# Binder design against an N-acetyltransferase domain-containing protein

The target was an N-acetyltransferase domain-containing protein.

Target sequence: MNLSCLQKTIDNMIQIKNSTKQDIKEIFRLYEIATGFQKTRYTVHWPIFDRGLVENEIDENRQWKIEMDGKTACIFATTFDDPKIWEERNEDAAIYIHRIATNPDFRGQNLVAEIVKWAKVYAAEHKKEYIRMDTVGENTKLIAYYGKCGFDYLGPLTLKDTEGLPAHYNNATVSLFEISLKSNR

Starting minibinder sequence: MTDDDDDDMTEADFEAYFRIYRAHYEKNPEFREVTLASLRKFYEEYKDEMSPELAEKMREFIQ

A model of the two together, with the target as the first chain:
Amino acid sequence: MNLSCLQKTIDNMIQIKNSTKQDIKEIFRLYEIATGFQKTRYTVHWPIFDRGLVENEIDENRQWKIEMDGKTACIFATTFDDPKIWEERNEDAAIYIHRIATNPDFRGQNLVAEIVKWAKVYAAEHKKEYIRMDTVGENTKLIAYYGKCGFDYLGPLTLKDTEGLPAHYNNATVSLFEISLKSNR
Amino acid sequence: MTDDDDDDMTEADFEAYFRIYRAHYEKNPEFREVTLASLRKFYEEYKDEMSPELAEKMREFIQ
């Protein structure tokens, strides 16, 4: 079996679909794992996220999961605006991806690249011209990884107004990441 | 364990980091000082792990 055949088989096994209310316990389990890892590696880590946030995302079809072999391999959320982080750039037509959390059992499968492939199709369906993400801090390994996924880097910067953002943004430097989908290249 | 945070950096990782920071430096003059500072710190941390050719290119850029 050659590498091209293996890749096609892997692509056919990956399903990206909306999370449901039945997924909420697994979502928070994965958030806890990601946050625990961040606490051991970084000075900034995720807060405990509000359940209502996730419930609203599910109701609005903005919470997503990657399924592989009937198991949740990765979760993420989407929105079409993010004015507190992106300020004047929020007027651009963009998809914003938040809270990517990978199931440890599926580590090393390059699932952010799968999210990017999905997001290009999703953005076209919604007439969006950018795929955007942000992270708190300037994490070398994440920046290199997102660069390999095709993102440009737009940081570091300090946010003007963090009121209403999760606590880990307080007095924080953020890194912004963007893929332009505009035609001409 | 989120994604590949525990894995060692590869040559492809070093190349990607340098590429996106150089692009940022070139496109955004107001960020040139902070971008160079980040590249210098990155170079000092990883210069013995990247290929000699990539290390030299990065060193020449950040001087």

All structures and binding outcomes were computed predictions, not laboratory measurements.

## The acidic N-terminal loop and the first two helices

Round 1 made D3E+A16R+V34N. In the binder's N-terminal loop, D3 had hydrogen-bonded to target Y145, while A16 (helix 1) rested against target K148 and V34 (helix 2) against target P156. The changes left a much weaker predicted binder. It could not be placed reliably on the target, and no single change could be blamed.

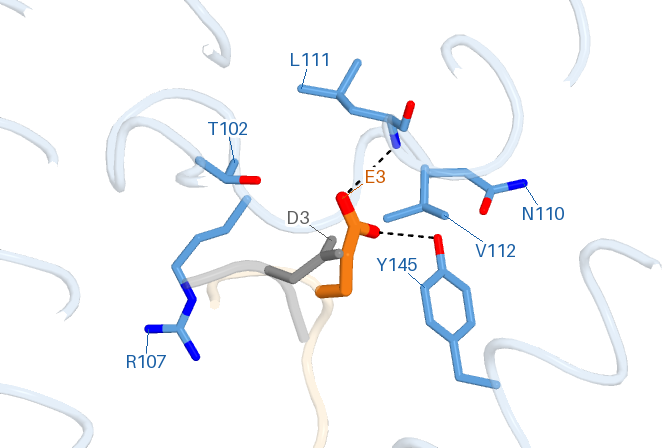
D3E near target T102, V112 and Y145, with the old side chain gray, the new one orange and target residues blue. Only one of the repeated predictions is pictured each time, with dashes for its possible hydrogen bonds; the discussion ignores those that don't recur across predictions.

Round 2 tested D4E+D6E+R19E. Binder D4 and R19 had hydrogen-bonded to the target backbone at G108 and G147, respectively, and binder D6 had touched target F37 and formed salt bridges with R41 and R107. Predicted affinity fell far below the starting design's, with no dependable pose. Longer loop acids or the charge reversal in helix 1 may have been responsible.

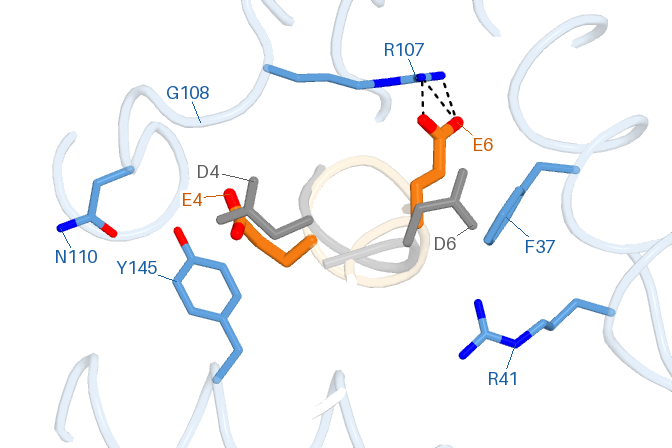
D4E+D6E near target F37, R41, R107 and G108.

Round 3 made H24F in helix 1, where the histidine had lain against target Y153 and L154 and hydrogen-bonded to the backbone of Y153 and G155. This pushed modelled binding sharply downward, and no reliable pose emerged. A phenylalanine side chain cannot form those bonds, which this version of the binder may have needed.

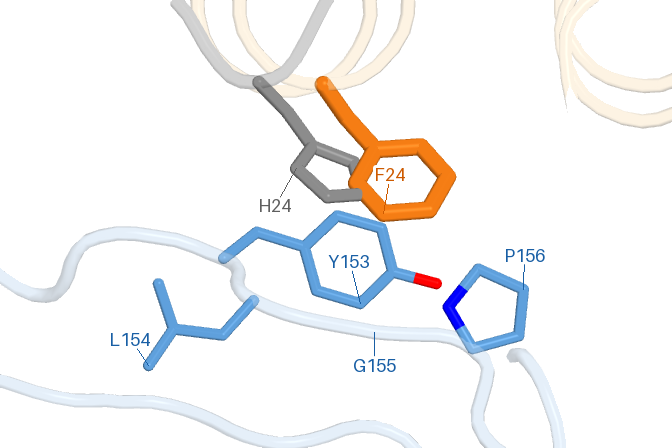
H24F beside target Y153, L154, G155 and P156.

Round 4 introduced S38L in helix 2, replacing a serine hydrogen-bonded to target E138. Predicted binding afterward was far weaker, and the starting design remained the current lead. The pose was uncertain, but leucine probably deprived the target's carboxylate of a polar partner.

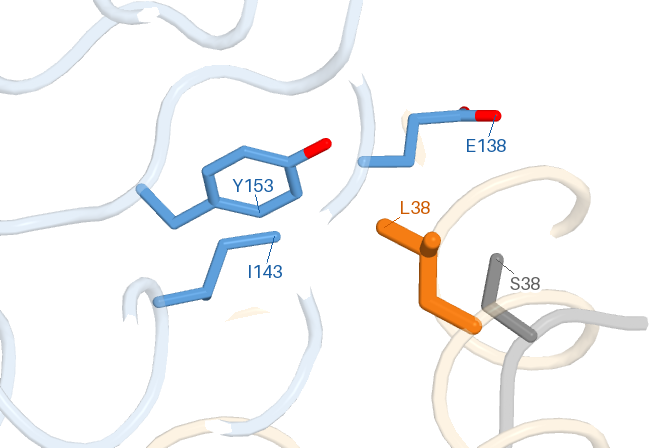
S38L near target E138, I143 and Y153.

Round 5 made D4Y, replacing the loop aspartate bonded to the backbone of target G108. It produced a stronger predicted binder, which became the current lead. The tyrosine lay against target K141, L142 and Y145 and hydrogen-bonded to N139 and the L142 backbone. Covering this partly nonpolar patch apparently outweighed binder D5's lost contacts with target F37 and Y42.

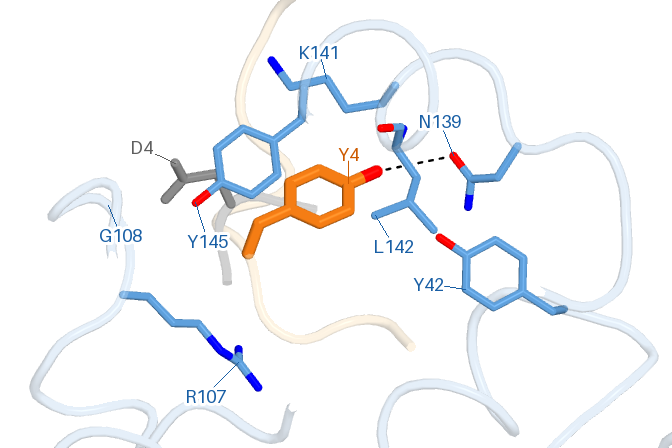
D4Y among target N139, K141, L142 and Y145.

Round 6 tested T2D+D5Y+D6S. Binder T2 and D5 had only grazed the target around R107, whereas binder D6 had met target F37 and paired with R41. Predicted affinity improved, and all three changes were kept. Binder D2 hydrogen-bonded to the target backbone from G108 to N110, binder Y5 contacted target F37, T102 and R107, and binder D7 took over the R41 salt bridge as S6 made little contact. The gain plausibly came from engaging more of the loop.

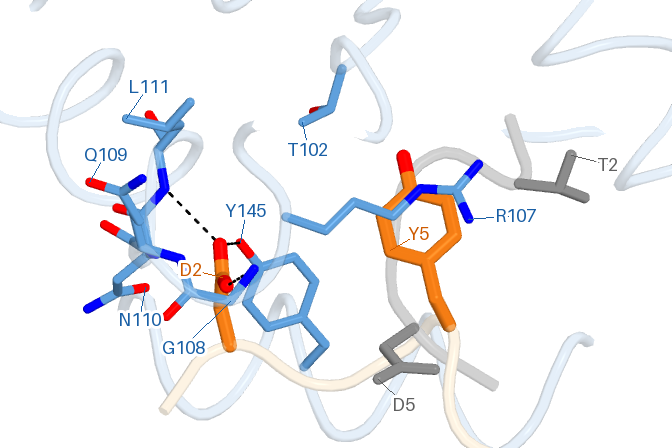
T2D+D5Y near target T102, R107, G108 and N110, with the old binder laid onto the new pose.

## Helix 1 and the loop before it

Round 7 combined M1N+A16V+H24F. Binder M1 had skimmed target G108, binder A16 had met target A144 and K148, and binder H24 had held its backbone hydrogen bonds. The combination drove predicted binding far downward. Although binder N1 bonded to target Y146 and binder V16 touched target G147 and K148, F24 lay along the target's Y153–P156 strand without hydrogen bonds, a possible cause of the loss.

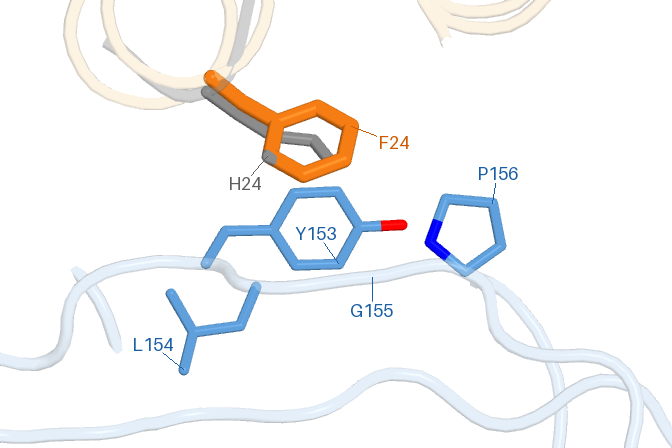
H24F alongside target Y153 through P156.

Round 8 made S6A+D7N+D13S+A16G. Binder S6 had been marginal, but D7 had paired with target R41, D13 with target K141 and K148, and A16 had touched target A144 and K148. Computed binding was much weaker, with no trustworthy pose. Lost salt bridges and a helix-loosening glycine were both plausible causes.

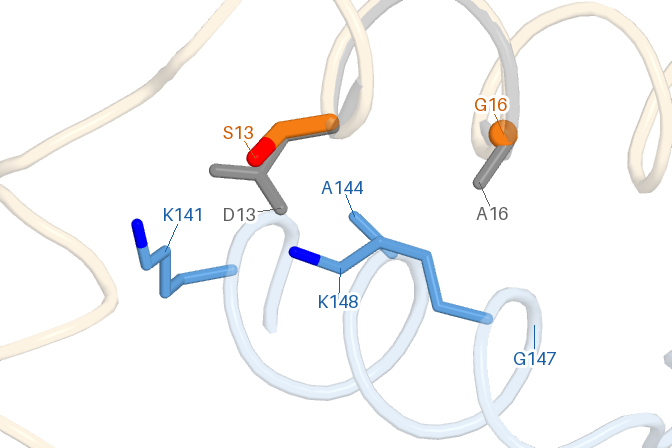
D13S+A16G near target K141, A144 and K148, with the variant laid onto the earlier pose.

Round 9 applied H24F alone to the current lead, whose histidine still bonded to the backbone of target Y153 and G155. The change left a far weaker predicted binder. The ring covered target Y153 through P156, but the pose shifted and binder D13 lost its salt bridge to target K141. The histidine seemed to help position this design.

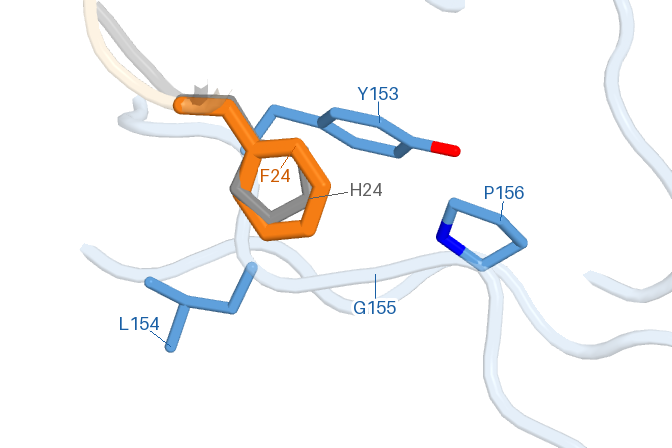
H24F with target Y153, L154, G155 and P156.

Round 10 tested D13E+Y21Q+H24F+S38Q. Binder D13 had paired with target K141 and K148, H24 had held the target strand, and Y21 and S38 had both hydrogen-bonded to target E138. Predicted affinity declined steeply. In a shifted pose, binder E13 retained only target K148, Q21 made little contact, F24 moved to target D152, and Q38 met target I143 and Y153. Losing several polar anchors together probably contributed.

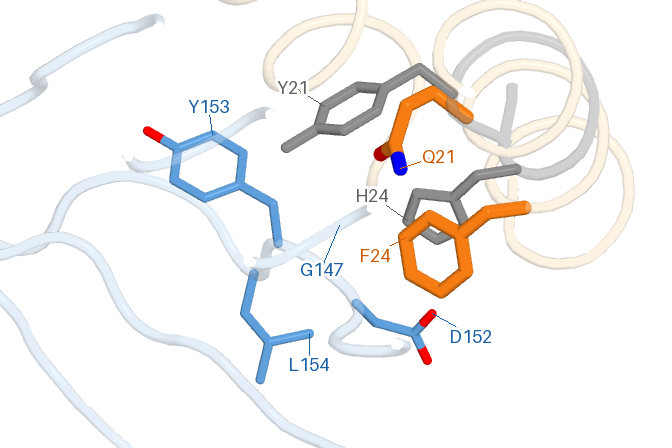
H24F+Y21Q near target D152, Y153 and L154, with the old binder laid onto the new pose.

## The loop tyrosines

Round 11 made Y5Q, removing a ring that had rested on target F37, T102 and R107. Modelled binding moved essentially nowhere, and the change was not kept. Glutamine held only target R107, while binder M1 gained target I100 and L142 and binder D2 gained target A34. Either the ring contributed little or these contacts compensated.

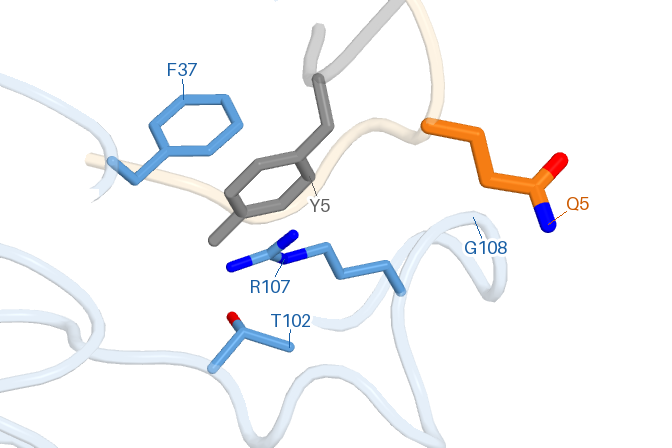
Y5Q near target F37, T102 and R107.

Round 12 introduced Y4P+A12E+D13E. Binder Y4 had covered target K141, L142 and Y145, A12 had scarcely reached target K148, and D13 had paired with both lysines. Predicted binding was far weaker afterward. Both glutamates contacted target K148 and E13 kept the salt bridges, but proline touched only target Y145. Loss of the ring was the likeliest cause, though it was not isolated.

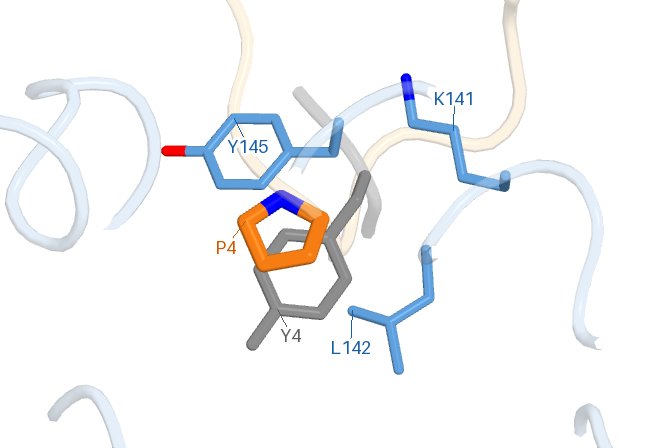
Y4P beside target K141, L142 and Y145.

## The N-terminus and the helical face

Round 13 made M1N+Y21M+M58V. Binder M1 had brushed target G108, Y21 had bonded to target E138 and touched I143 and Y153, and M58 in helix 3 had no consistent target contact. The result was a stronger predicted binder, which became the current lead. Binder N1 reached target I100 and hydrogen-bonded to Y146, M21 retained target Y153, and V58 stayed off the interface. Binder D2 also gained bonds to target T102, suggesting a better-seated N-terminus, though no change could be credited individually.

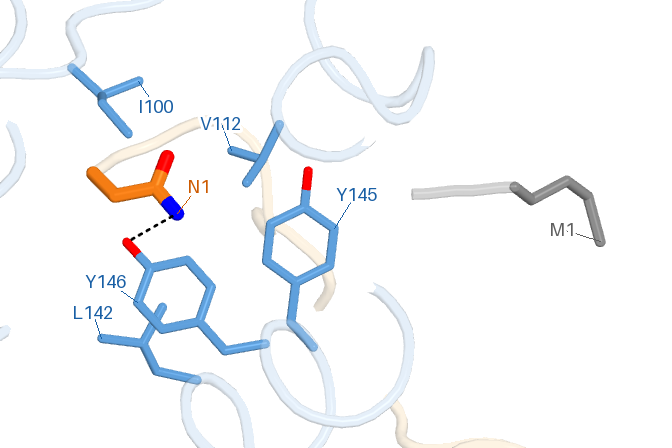
M1N near target I100, L142 and Y146, with the old binder laid onto the new pose.

Round 14 tested A12E+D13E+I20V+H24F, all in helix 1. Binder A12 had grazed target K148, D13 had paired with it, I20 had touched target I143, D152 and Y153, and H24 had bonded to the target strand. Predicted affinity improved over the current lead, and all four changes were carried forward. Both glutamates lay against target K148, with E13 forming a salt bridge, while V20 touched target Y153 and F24 covered target Y153 through P156.

The phenylalanine had made the same contacts in round 9, so these did not explain the reversal. The smaller valine, the glutamates or the changes from round 13 may have helped accommodate it.

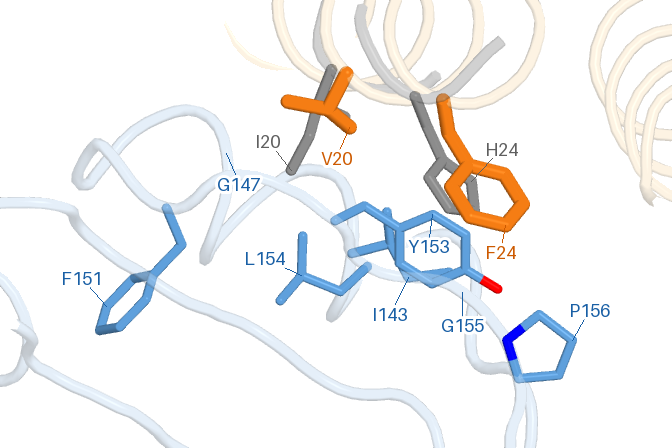
H24F+I20V near target I143 and Y153 through P156.

Round 15 combined Y5K+D7T+E12D+V20K. Binder Y5 had contacted target F37 and R107, the D7 backbone had bonded to target K141, and E12 and V20 had touched target K148 and Y153, respectively. The changes pushed expected binding sharply downward. The pose shifted, with binder K20 pairing with target D152, K5 moving to target G108, and T7 and D12 largely disengaged. The added positive charge may have suited this basic surface poorly, despite the new salt bridge.

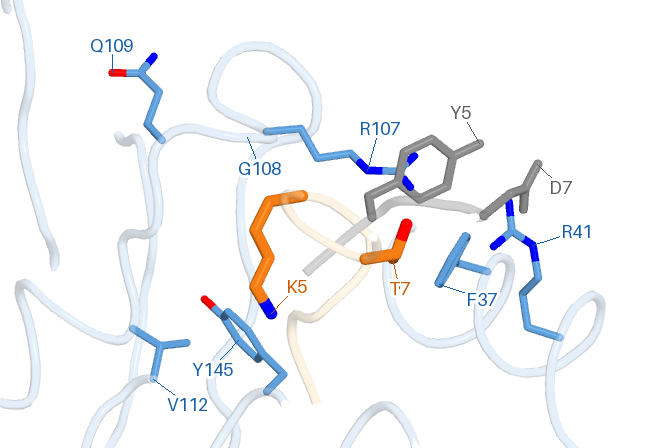
Y5K+D7T near target F37, R41, R107 and G108.

Round 16 made N1Q+M9E+F42Y. Binder N1 by then only skimmed target Q38, W46, I100 and L142, while M9 had leaned on target K141 and F42 had grazed target T140. Predicted binding was much weaker. Binder Q1 engaged target W46 and I100, and Y42 met target T140, but E9 hardly reached target K141. Hydrogen bonds from binder D7 to target K141 and binder S38 to target E138 also disappeared, probably outweighing the gains.

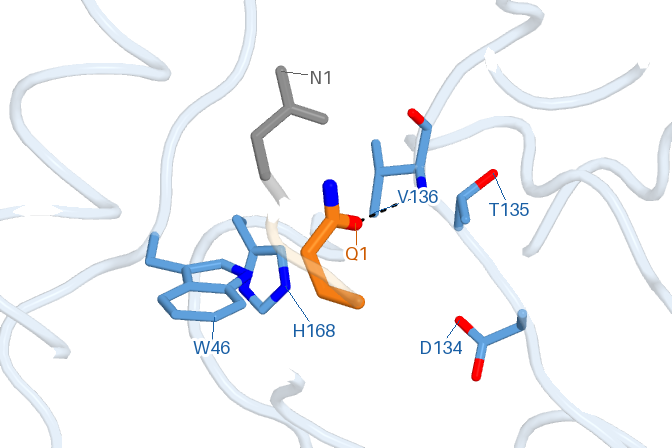
N1Q near target W46, D134 and V136, with the old binder laid onto the new pose.

Round 17 tested D3K+E13D+A16N+M21L. Binder D3 had hydrogen-bonded to target Y145 and the V112 backbone, E13 had paired with target K148, A16 had touched target G147 and K148, and M21 had met target Y153. The changes left a far weaker predicted binder. Binder L21 retained target Y153 and N16 touched target A144 and K148, but K3 had no stable contact and D13 lacked the salt bridge. Losing these two acidic anchors was the likely cause.

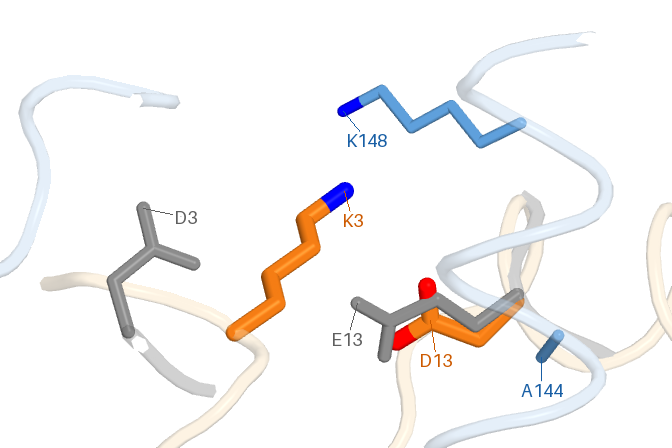
D3K+E13D with target A144 and K148, the old binder laid onto the new pose.

## The whole interface

The best design came from round 14 and carried M1N+T2D+D4Y+D5Y+D6S+A12E+D13E+I20V+Y21M+H24F+M58V. Its interface was modelled with confidence, and its predicted binding far exceeded the starting design's.

Final sequence: NDDYYSDDMTEEEFEAYFRVMRAFYEKNPEFREVTLASLRKFYEEYKDEMSPELAEKVREFIQ

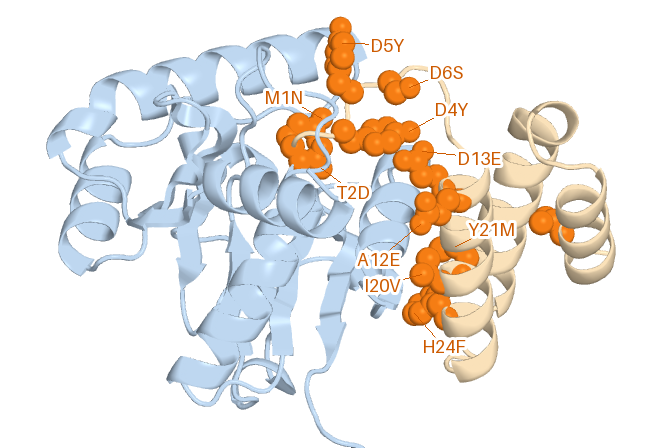
The final complex, with the target pale blue, the binder pale orange and side chains that differ from the start as orange spheres.

In the binder's loop, the predictions favored tyrosine at position 4 against target K141 and Y145, the only improvement isolated to one change. The best design also kept aspartate at 3, bonded to target V112 and Y145, and methionine at 9 against target K141. Position 5 accepted tyrosine or glutamine about equally.

Along the helices, the predictions favored an acid at 13 that reached target K148, alanine at 16, nonpolar side chains at 20 and 21 over target Y153, and serine at 38 for target E138. Binder Y17 covered target T140, I143 and A144 but was never varied. Position 24 favored a hydrogen-bonding histidine in earlier designs, and phenylalanine fared well only alongside the other changes in round 14.

The predictions argued against leucine at 38 and, less certainly because they came in combinations, proline at 4, glutamate at 9 or 19, lysine at 3, 5 or 20, and removing the acids facing the target's basic residues.